Mutations in a minibinder for a head decoration protein

The target is a head decoration protein from Actinomycetes, or possibly one domain of it.

Target sequence: MTDISVVSTGYQVENRSWLISAHGTDPGTNPSVVLDLSKFTAGTHFPNGFIPSGIALGKVTATGLYGPYDNTATDGRETAAGHLFSTLGVRTGQTKVGGALVVHGFIRESKLPFTIDTAGKTDLKSSIIYS

Starting binder sequence: DSEYEEARRNARFMLEMVDEALAELERVNGDRELIRELRQLRRQAQREFDRAVNRRELERVFRNAMRIYMMIERAIAQ

Structure prediction before any mutation:
């Protein structure tokens, strides 16, 4: 569970309305991932100090770490690997944070914190249904 | 790259995350007893990592390291 940060002007409450249903959501069935925070942009991805659940992620091939899905990337993040399960707090200067990846399930696309394009949805269509 | 090697890299990364978080906790918090307890848990996680021989054991190390990390994050936020 992500802690509420005192550097924010309000509570950061988990909003997982984007996830209608996920197959195997307990800790033993969601892949564990480590995010490379150098691939994120603070003003875009965590302006309030939190990376929101539901952001689409891609794996950086060289390191095995995860960053935001970006169809224009060339480091492996151009392929969507799944969606972040829980909102994660990020401190200034932090380089990595651990999380869990939703790789199967039903997702309400209109509730995602960041849009995923057709190419990203195609990467995940065998395991995720978007509505 | 094998699923074992990936799990090993992930567990190592998460243990590094715990070390970074502990350093921050030490910088901003004077609770010596809490820090001592967290460092003991960190050392135990290192032993589990060193003896792990399969993917399942490495994923357990990852999850344990995540729990320690979250305890540290709560302490920093206070």
């Amino acid at each position: 569970m992500t802690d509420i940060s005192v550097v924010s002007t309000g509570y950061q409450v988990e909003n997982r309305s984007w996830l209608i249903s996920a197959h195997g959501t307990d800790p033993g069935t969601n892949p564990s991932v480590v995010l490379d925070l150098s691939k994120f942009t603070a003003g875009t991805h965590f302006p309030n100090g939190f990376i929101p659940s539901g952001i689409a992620l891609g794996k950086v091939t060289a390191t095995g770490l995860y960053g935001p899905y970006d169809n224009t990337a060339t480091d492996g993040r151009e392929t969507a690997a799944g969606h972040l399960f829980s909102t994660l707090g990020v401190r200034t200067g932090q380089t990595k944070v651990g999380g869990a990846l939703v790789v199967h399930g039903f997702i309400r696309e209109s509730k995602l914190p960041f849009t995923i394009d057709t190419a990203g949805k195609t990467d995940l269509k065998s395991s995720i249904i978007y509505s | 790259d094998s699923e074992y090697e990936e799990a090993r890299r992930n567990a190592r990364f998460m243990l590094e995350m715990v070390d970074e978080a502990l350093a921050e906790l030490e910088r901003v918090n004077g609770d010596r007893e809490l820090i001592r307890e967290l460092r003991q848990l960190r050392r135990q996680a290192q032993r589990e990592f060193d003896r792990a021989v399969n993917r399942r054991e490495l994923e357990r190390v990852f999850r344990n390291a995540m729990r320690i990390y979250m305890m540290i994050e709560r302490a920093i936020a206070q």

Nothing here was measured in a lab: the structures and the effect of each mutation are all computer predictions.

Mutant 1. Is predicted binding lower or higher after changing E to D at position 24, in the binder's first helix? Prediction: Lower. The mutation keeps the negative charge but shortens the side chain by one carbon. Neither the starting binder nor the mutant settles into a reliable position on the target, so no contact explains the drop. The starting binder remains the working design, meaning the best so far and the basis for the next mutant.

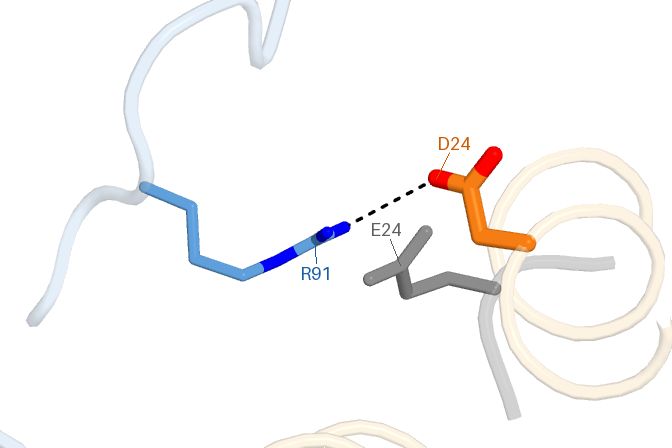
E to D at binder position 24 near target R91, with the old side chain in gray, the new one in orange and target residues in blue. Throughout, dashed lines are the polar contacts of just the one model drawn; a bond that most other predictions lack is treated as absent in the text.

Mutant 2. With M to N at position 14, F to L at position 62 and I to E at position 76, is the binder predicted to bind more tightly than the working design? Prediction: No, less tightly. The first and third helices together trade three large nonpolar side chains for two polar ones and a smaller nonpolar one. That may remove useful packing surface, but the docking stays uncertain and no single mutation can be blamed.

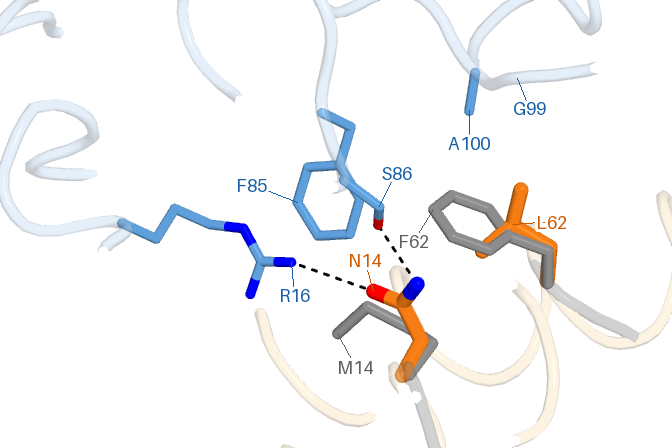
F to L at position 62 and M to N at position 14, with the old binder laid onto the new pose, near target R16, F85, S86, G99 and A100.

Mutant 3. If the binder carried N to S at position 10, would its predicted binding get stronger? Prediction: No, it would weaken instead. Serine keeps this first-helix site polar but has a shorter reach. With no trustworthy model of either complex, the cause is unclear.

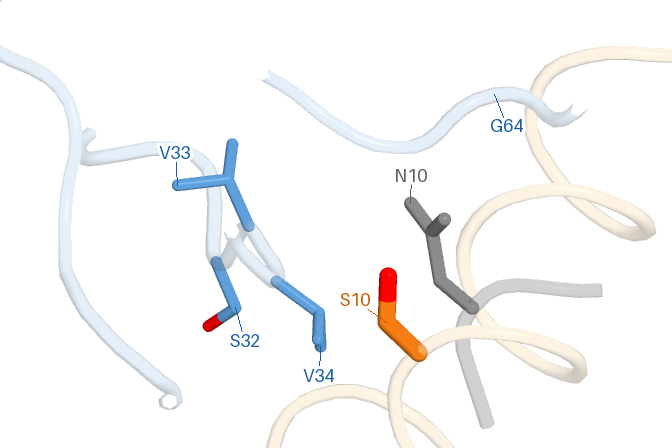
N to S at position 10, near target S32, V33, V34 and G64.

Mutant 4. With E to Y at position 20 and M to A at position 70, does the binder retain less predicted affinity than the working design? Prediction: Yes, it retains less. An aromatic ring replaces an acid in the first helix, and a long nonpolar side chain shrinks in the third. The binder still has no settled placement, so the loss cannot be traced to a contact.

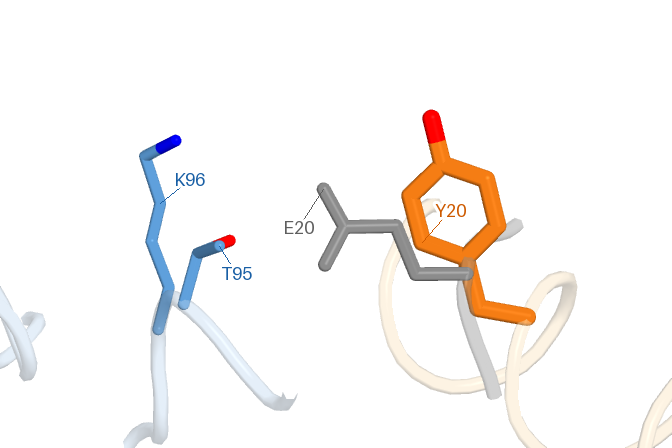
E to Y at position 20, near target T95 and K96.

Mutant 5. Is predicted binding lower or higher after E to D at position 24 together with E to K at position 73? Prediction: Lower. Reversing a charge in the third helix does not rescue the shorter acid at position 24. Again, the models are too uncertain to show why.

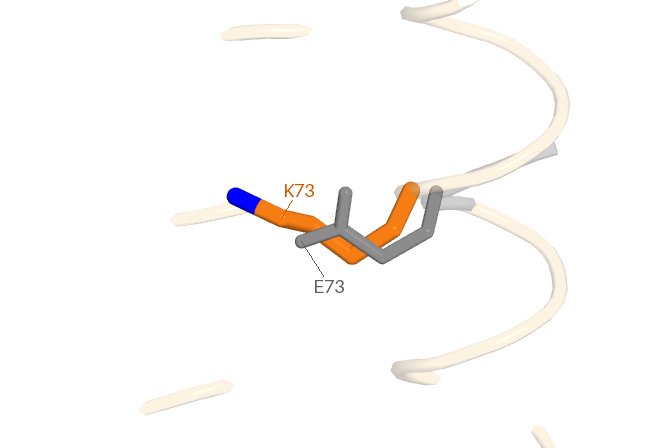
E to K at position 73, with the old binder laid onto the new pose and no target residue close enough to draw.

Mutant 6. Is a binder with Y to L at position 69 predicted to bind more tightly than the working design? Prediction: No, less tightly. This third-helix site loses its ring and hydroxyl while staying hydrophobic. No dependable interface appears, and the starting binder is still the working design.

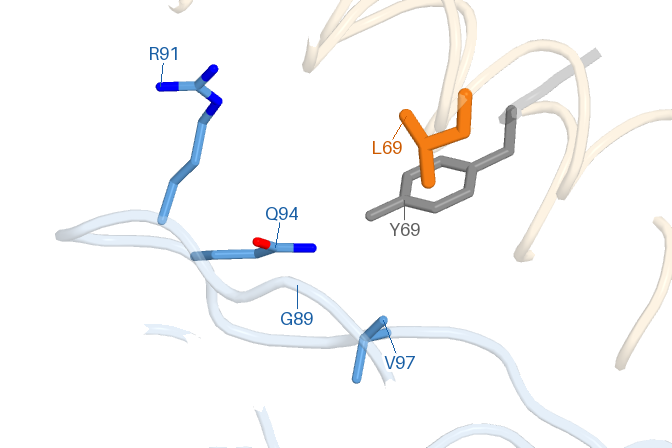
Y to L at position 69, near target G89, R91, Q94 and V97.

Mutant 7. If the binder carried A to Q at position 7, E to D at position 24 and Y to D at position 69, would its predicted binding get stronger? Prediction: Yes, it would get stronger. For the first time, the binder docks in a well-defined way. Its D24 and D69, from the first and third helices, both form salt bridges with R91 in a target loop, while its Q7 makes no lasting contact. Paired acids suit arginine's broad, positively charged tip and may anchor the binder. Since D24 alone was unfavorable, the gain seems to need one or both of the other mutations. All three enter the working design.

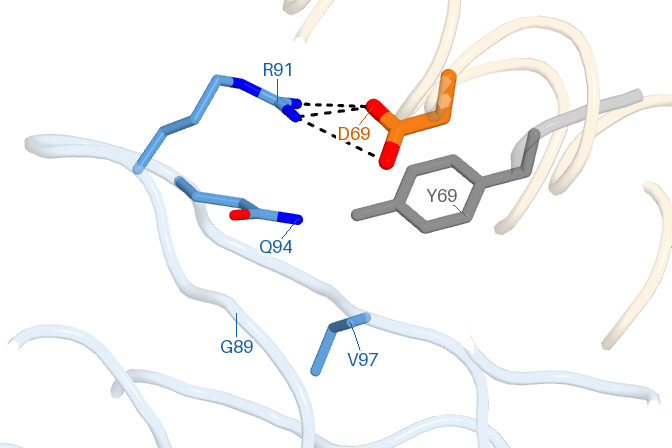
Y to D at position 69, near target G89, R91, Q94 and V97.

Mutant 8. With E to R at position 59, does the binder retain less predicted affinity than the working design? Prediction: Yes, it retains less. In the binder's third helix, E59 hydrogen bonds to S32 on a target strand, whereas R59 finds no consistent partner. Binder F62 also loses its packing against target G98, although binder M17 gains contact with target V97. These losses plausibly outweigh the gain in this setting, and E59 stays.

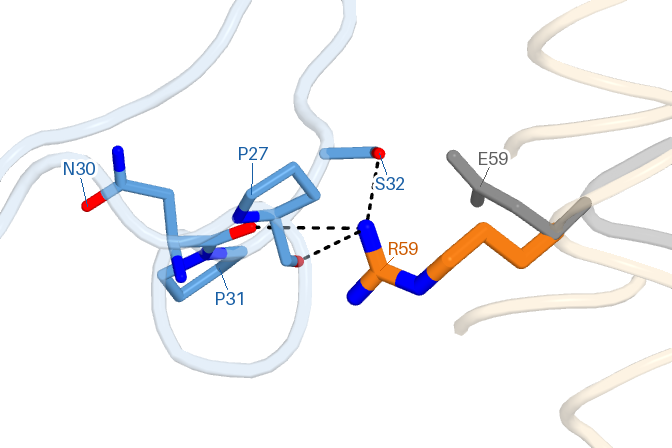
E to R at position 59, near target P27, N30, P31 and S32.

Mutant 9. Is predicted binding lower or higher after E to S at position 73? Prediction: Much higher. Binder E73 rests against target R91 and forms a salt bridge with it, while S73 offers a hydrogen bond instead. The salt bridge from binder D24 to R91 also disappears, as does a hydrogen bond from binder R9 to the backbone of target T63. The contacts alone do not explain so large a gain. Perhaps three acids crowd one arginine, and a small neutral hydroxyl eases their repulsion. S73 joins the working design.

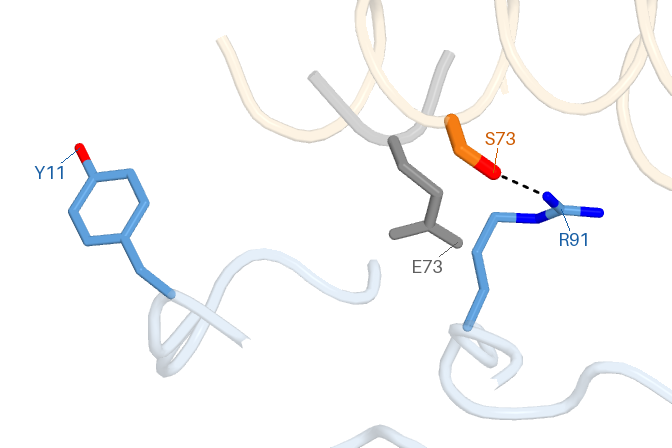
E to S at position 73, near target Y11 and R91.

Mutant 10. Is a binder with V to L at position 28 predicted to bind more tightly than the working design? Prediction: No, about as tightly. Neither side chain at this first-helix site stays in touch with the target, so the extra carbon probably has nothing to engage. V28 is kept.

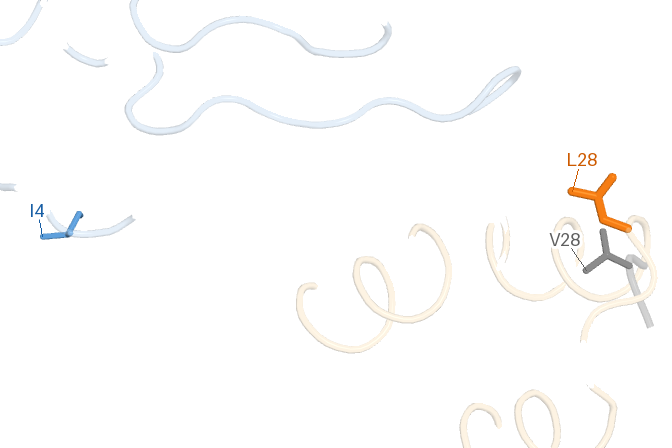
V to L at position 28, near target I4.

Mutant 11. If the binder carried N to L at position 10, would its predicted binding get stronger? Prediction: No, it would weaken sharply. Binder N10 hydrogen bonds to the backbone of target S32 and lies against target V34. Leucine is similar in size and keeps the V34 contact, but its side chain cannot hydrogen bond. New packing between binder M66 and target G99 does not compensate. The likely cost is leaving a polar backbone group on the target strand without its partner, and N10 stays.

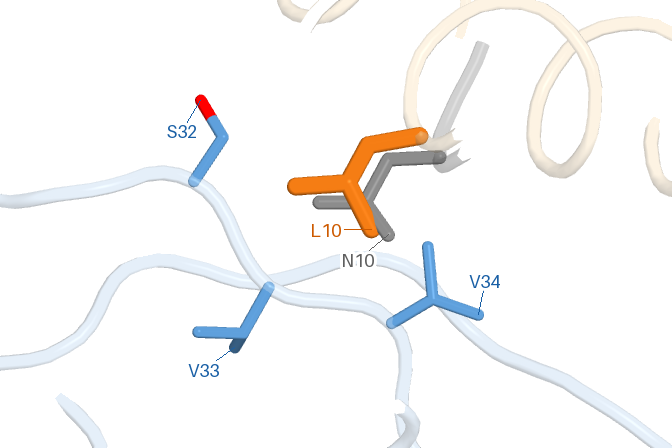
N to L at position 10, near target S32, V33 and V34.

Mutant 12. With A to L at position 21 and D to Y at position 69, does the binder retain less predicted affinity than the working design? Prediction: Yes, far less. Beforehand, binder A21 only grazes target R91 and binder D69 forms a salt bridge with it. Afterwards, the well-defined docking is gone. Restoring tyrosine removes a charge partner for R91, and leucine may crowd the same spot, but their effects cannot be separated. Neither is kept.

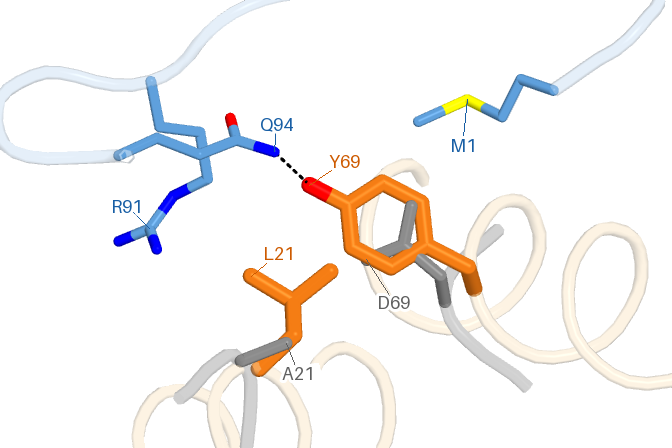
D to Y at position 69 and A to L at position 21, near target M1, R91 and Q94.

Mutant 13. Is predicted binding lower or higher after I to N at position 76? Prediction: Much lower. Both side chains, near the end of the binder's third helix, make only glancing contact with target R91, so the contacts do not account for the drop. Isoleucine may help hold the helices together, and asparagine is both more polar and a poorer helix former. I76 stays.

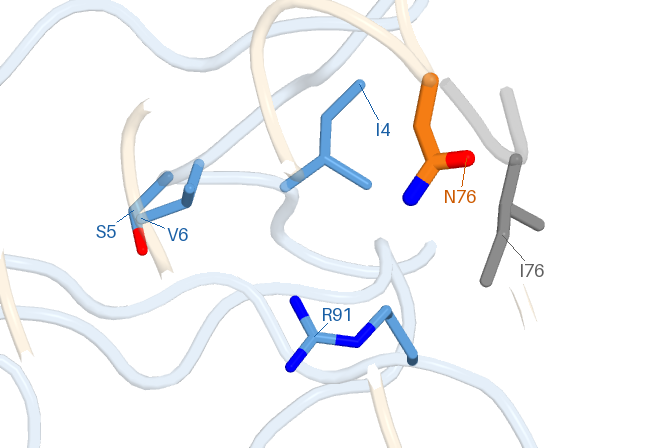
I to N at position 76, near target I4, S5, V6 and R91.

Mutant 14. Is a binder with F to D at position 13 and M to V at position 17 predicted to bind more tightly than the working design? Prediction: Yes, more tightly. In the first helix, F13 lies against target V34, L65 and K96. D13 still touches V34 and L65 and forms a salt bridge with K96. V17 keeps the K96 contact of M17 and adds target V97. Elsewhere, binder E20 meets target Q94 and binder D24 regains its salt bridge with R91, while binder N10 and M14 lose their packing on target V34 and binder F62 loses target V33. An acid suits the lysine, and the smaller side chains may let the helix reseat. Neither mutation is tested alone, and both enter the working design.

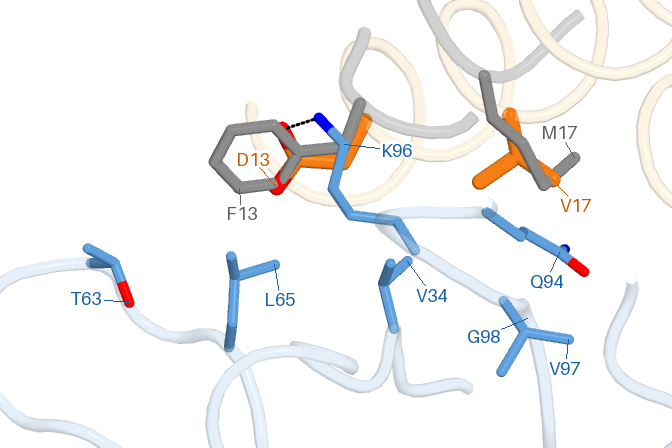
F to D at position 13 and M to V at position 17, near target V34, L65, K96 and V97.

Mutant 15. If the binder carried R to Q at position 51, V to T at position 53 and E to R at position 59, would its predicted binding get stronger? Prediction: No, it would stay about the same. Positions 51, in the second helix, and 53, in a loop, have no lasting target contact before or after. R59 again gives up the hydrogen bond to target S32, this time with no evident net cost, so that bond seems dispensable in some settings. The working design is unchanged.

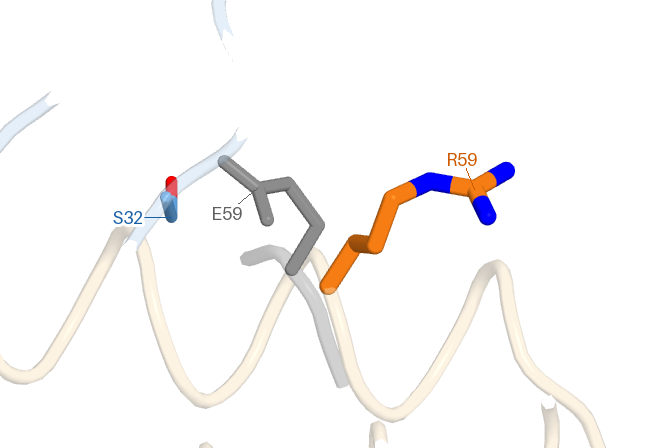
E to R at position 59, near target S32.

Mutant 16. With N to S at position 10, E to R at position 59 and F to H at position 62, does the binder retain less predicted affinity than the working design? Prediction: No, it retains about the same. Unlike leucine, S10 preserves the hydrogen bond to the backbone of target S32. R59 hydrogen bonds to the backbone of target G28 in place of the E59 bond to S32. Where F62 lies against target S32 and V34, H62 lies against S32 and G98 and hydrogen bonds to the V33 backbone. Binder Q7 gains contacts with target P31 and S32, including a backbone hydrogen bond. However, binder D13 and E16 lose their salt bridges with target K96, and binder V17 loses target V97. Gains and losses appear to cancel, and these mutations are not kept.

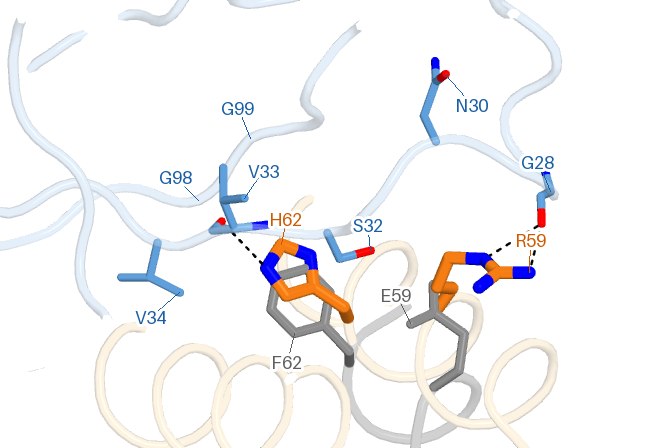
F to H at position 62 and E to R at position 59, near target G28, S32, V33, V34 and G98.

The best design overall is mutant 14, predicted to bind far better than the starting binder and with a confidently modelled interface. It carries A to Q at position 7, F to D at 13, M to V at 17, E to D at 24, Y to D at 69 and E to S at 73.

Final binder sequence: DSEYEEQRRNARDMLEVVDEALADLERVNGDRELIRELRQLRRQAQREFDRAVNRRELERVFRNAMRIDMMISRAIAQ

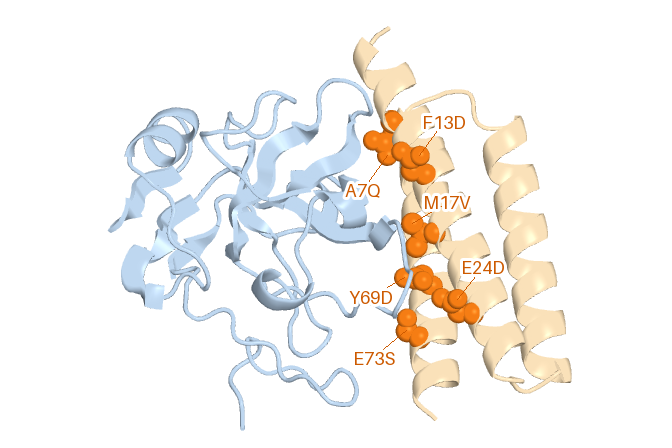
The whole final complex, with the target in pale blue, the binder in pale orange and side chains that differ from the start as orange spheres.

The predictions favor a binder whose first and third helices meet the target's basic residues with acids: binder E6 with target K59, D13 and E16 with K96, and D24 with R91. Near R91, they prefer a small, neutral serine to another acid at binder position 73. Aspartate at position 69 accompanies the first well-defined docking, although its salt bridge is not among the final model's contacts.

They also favor hydrogen-bonding side chains facing the target's backbone, above all at binder position 10 opposite target S32, where asparagine serves and serine is tolerated in one combination. Binder E20 adds hydrogen bonds to target T95, while the bond from E59 to S32 appears less essential. Nonpolar packing completes the interface, with binder M14 and M66 on target G98, V17 on K96 and V97, and F62 on S32 and V34. The predictions argue against leucine at binder position 10, asparagine in place of I76, and the bulky combination of L21 and Y69 beside target R91.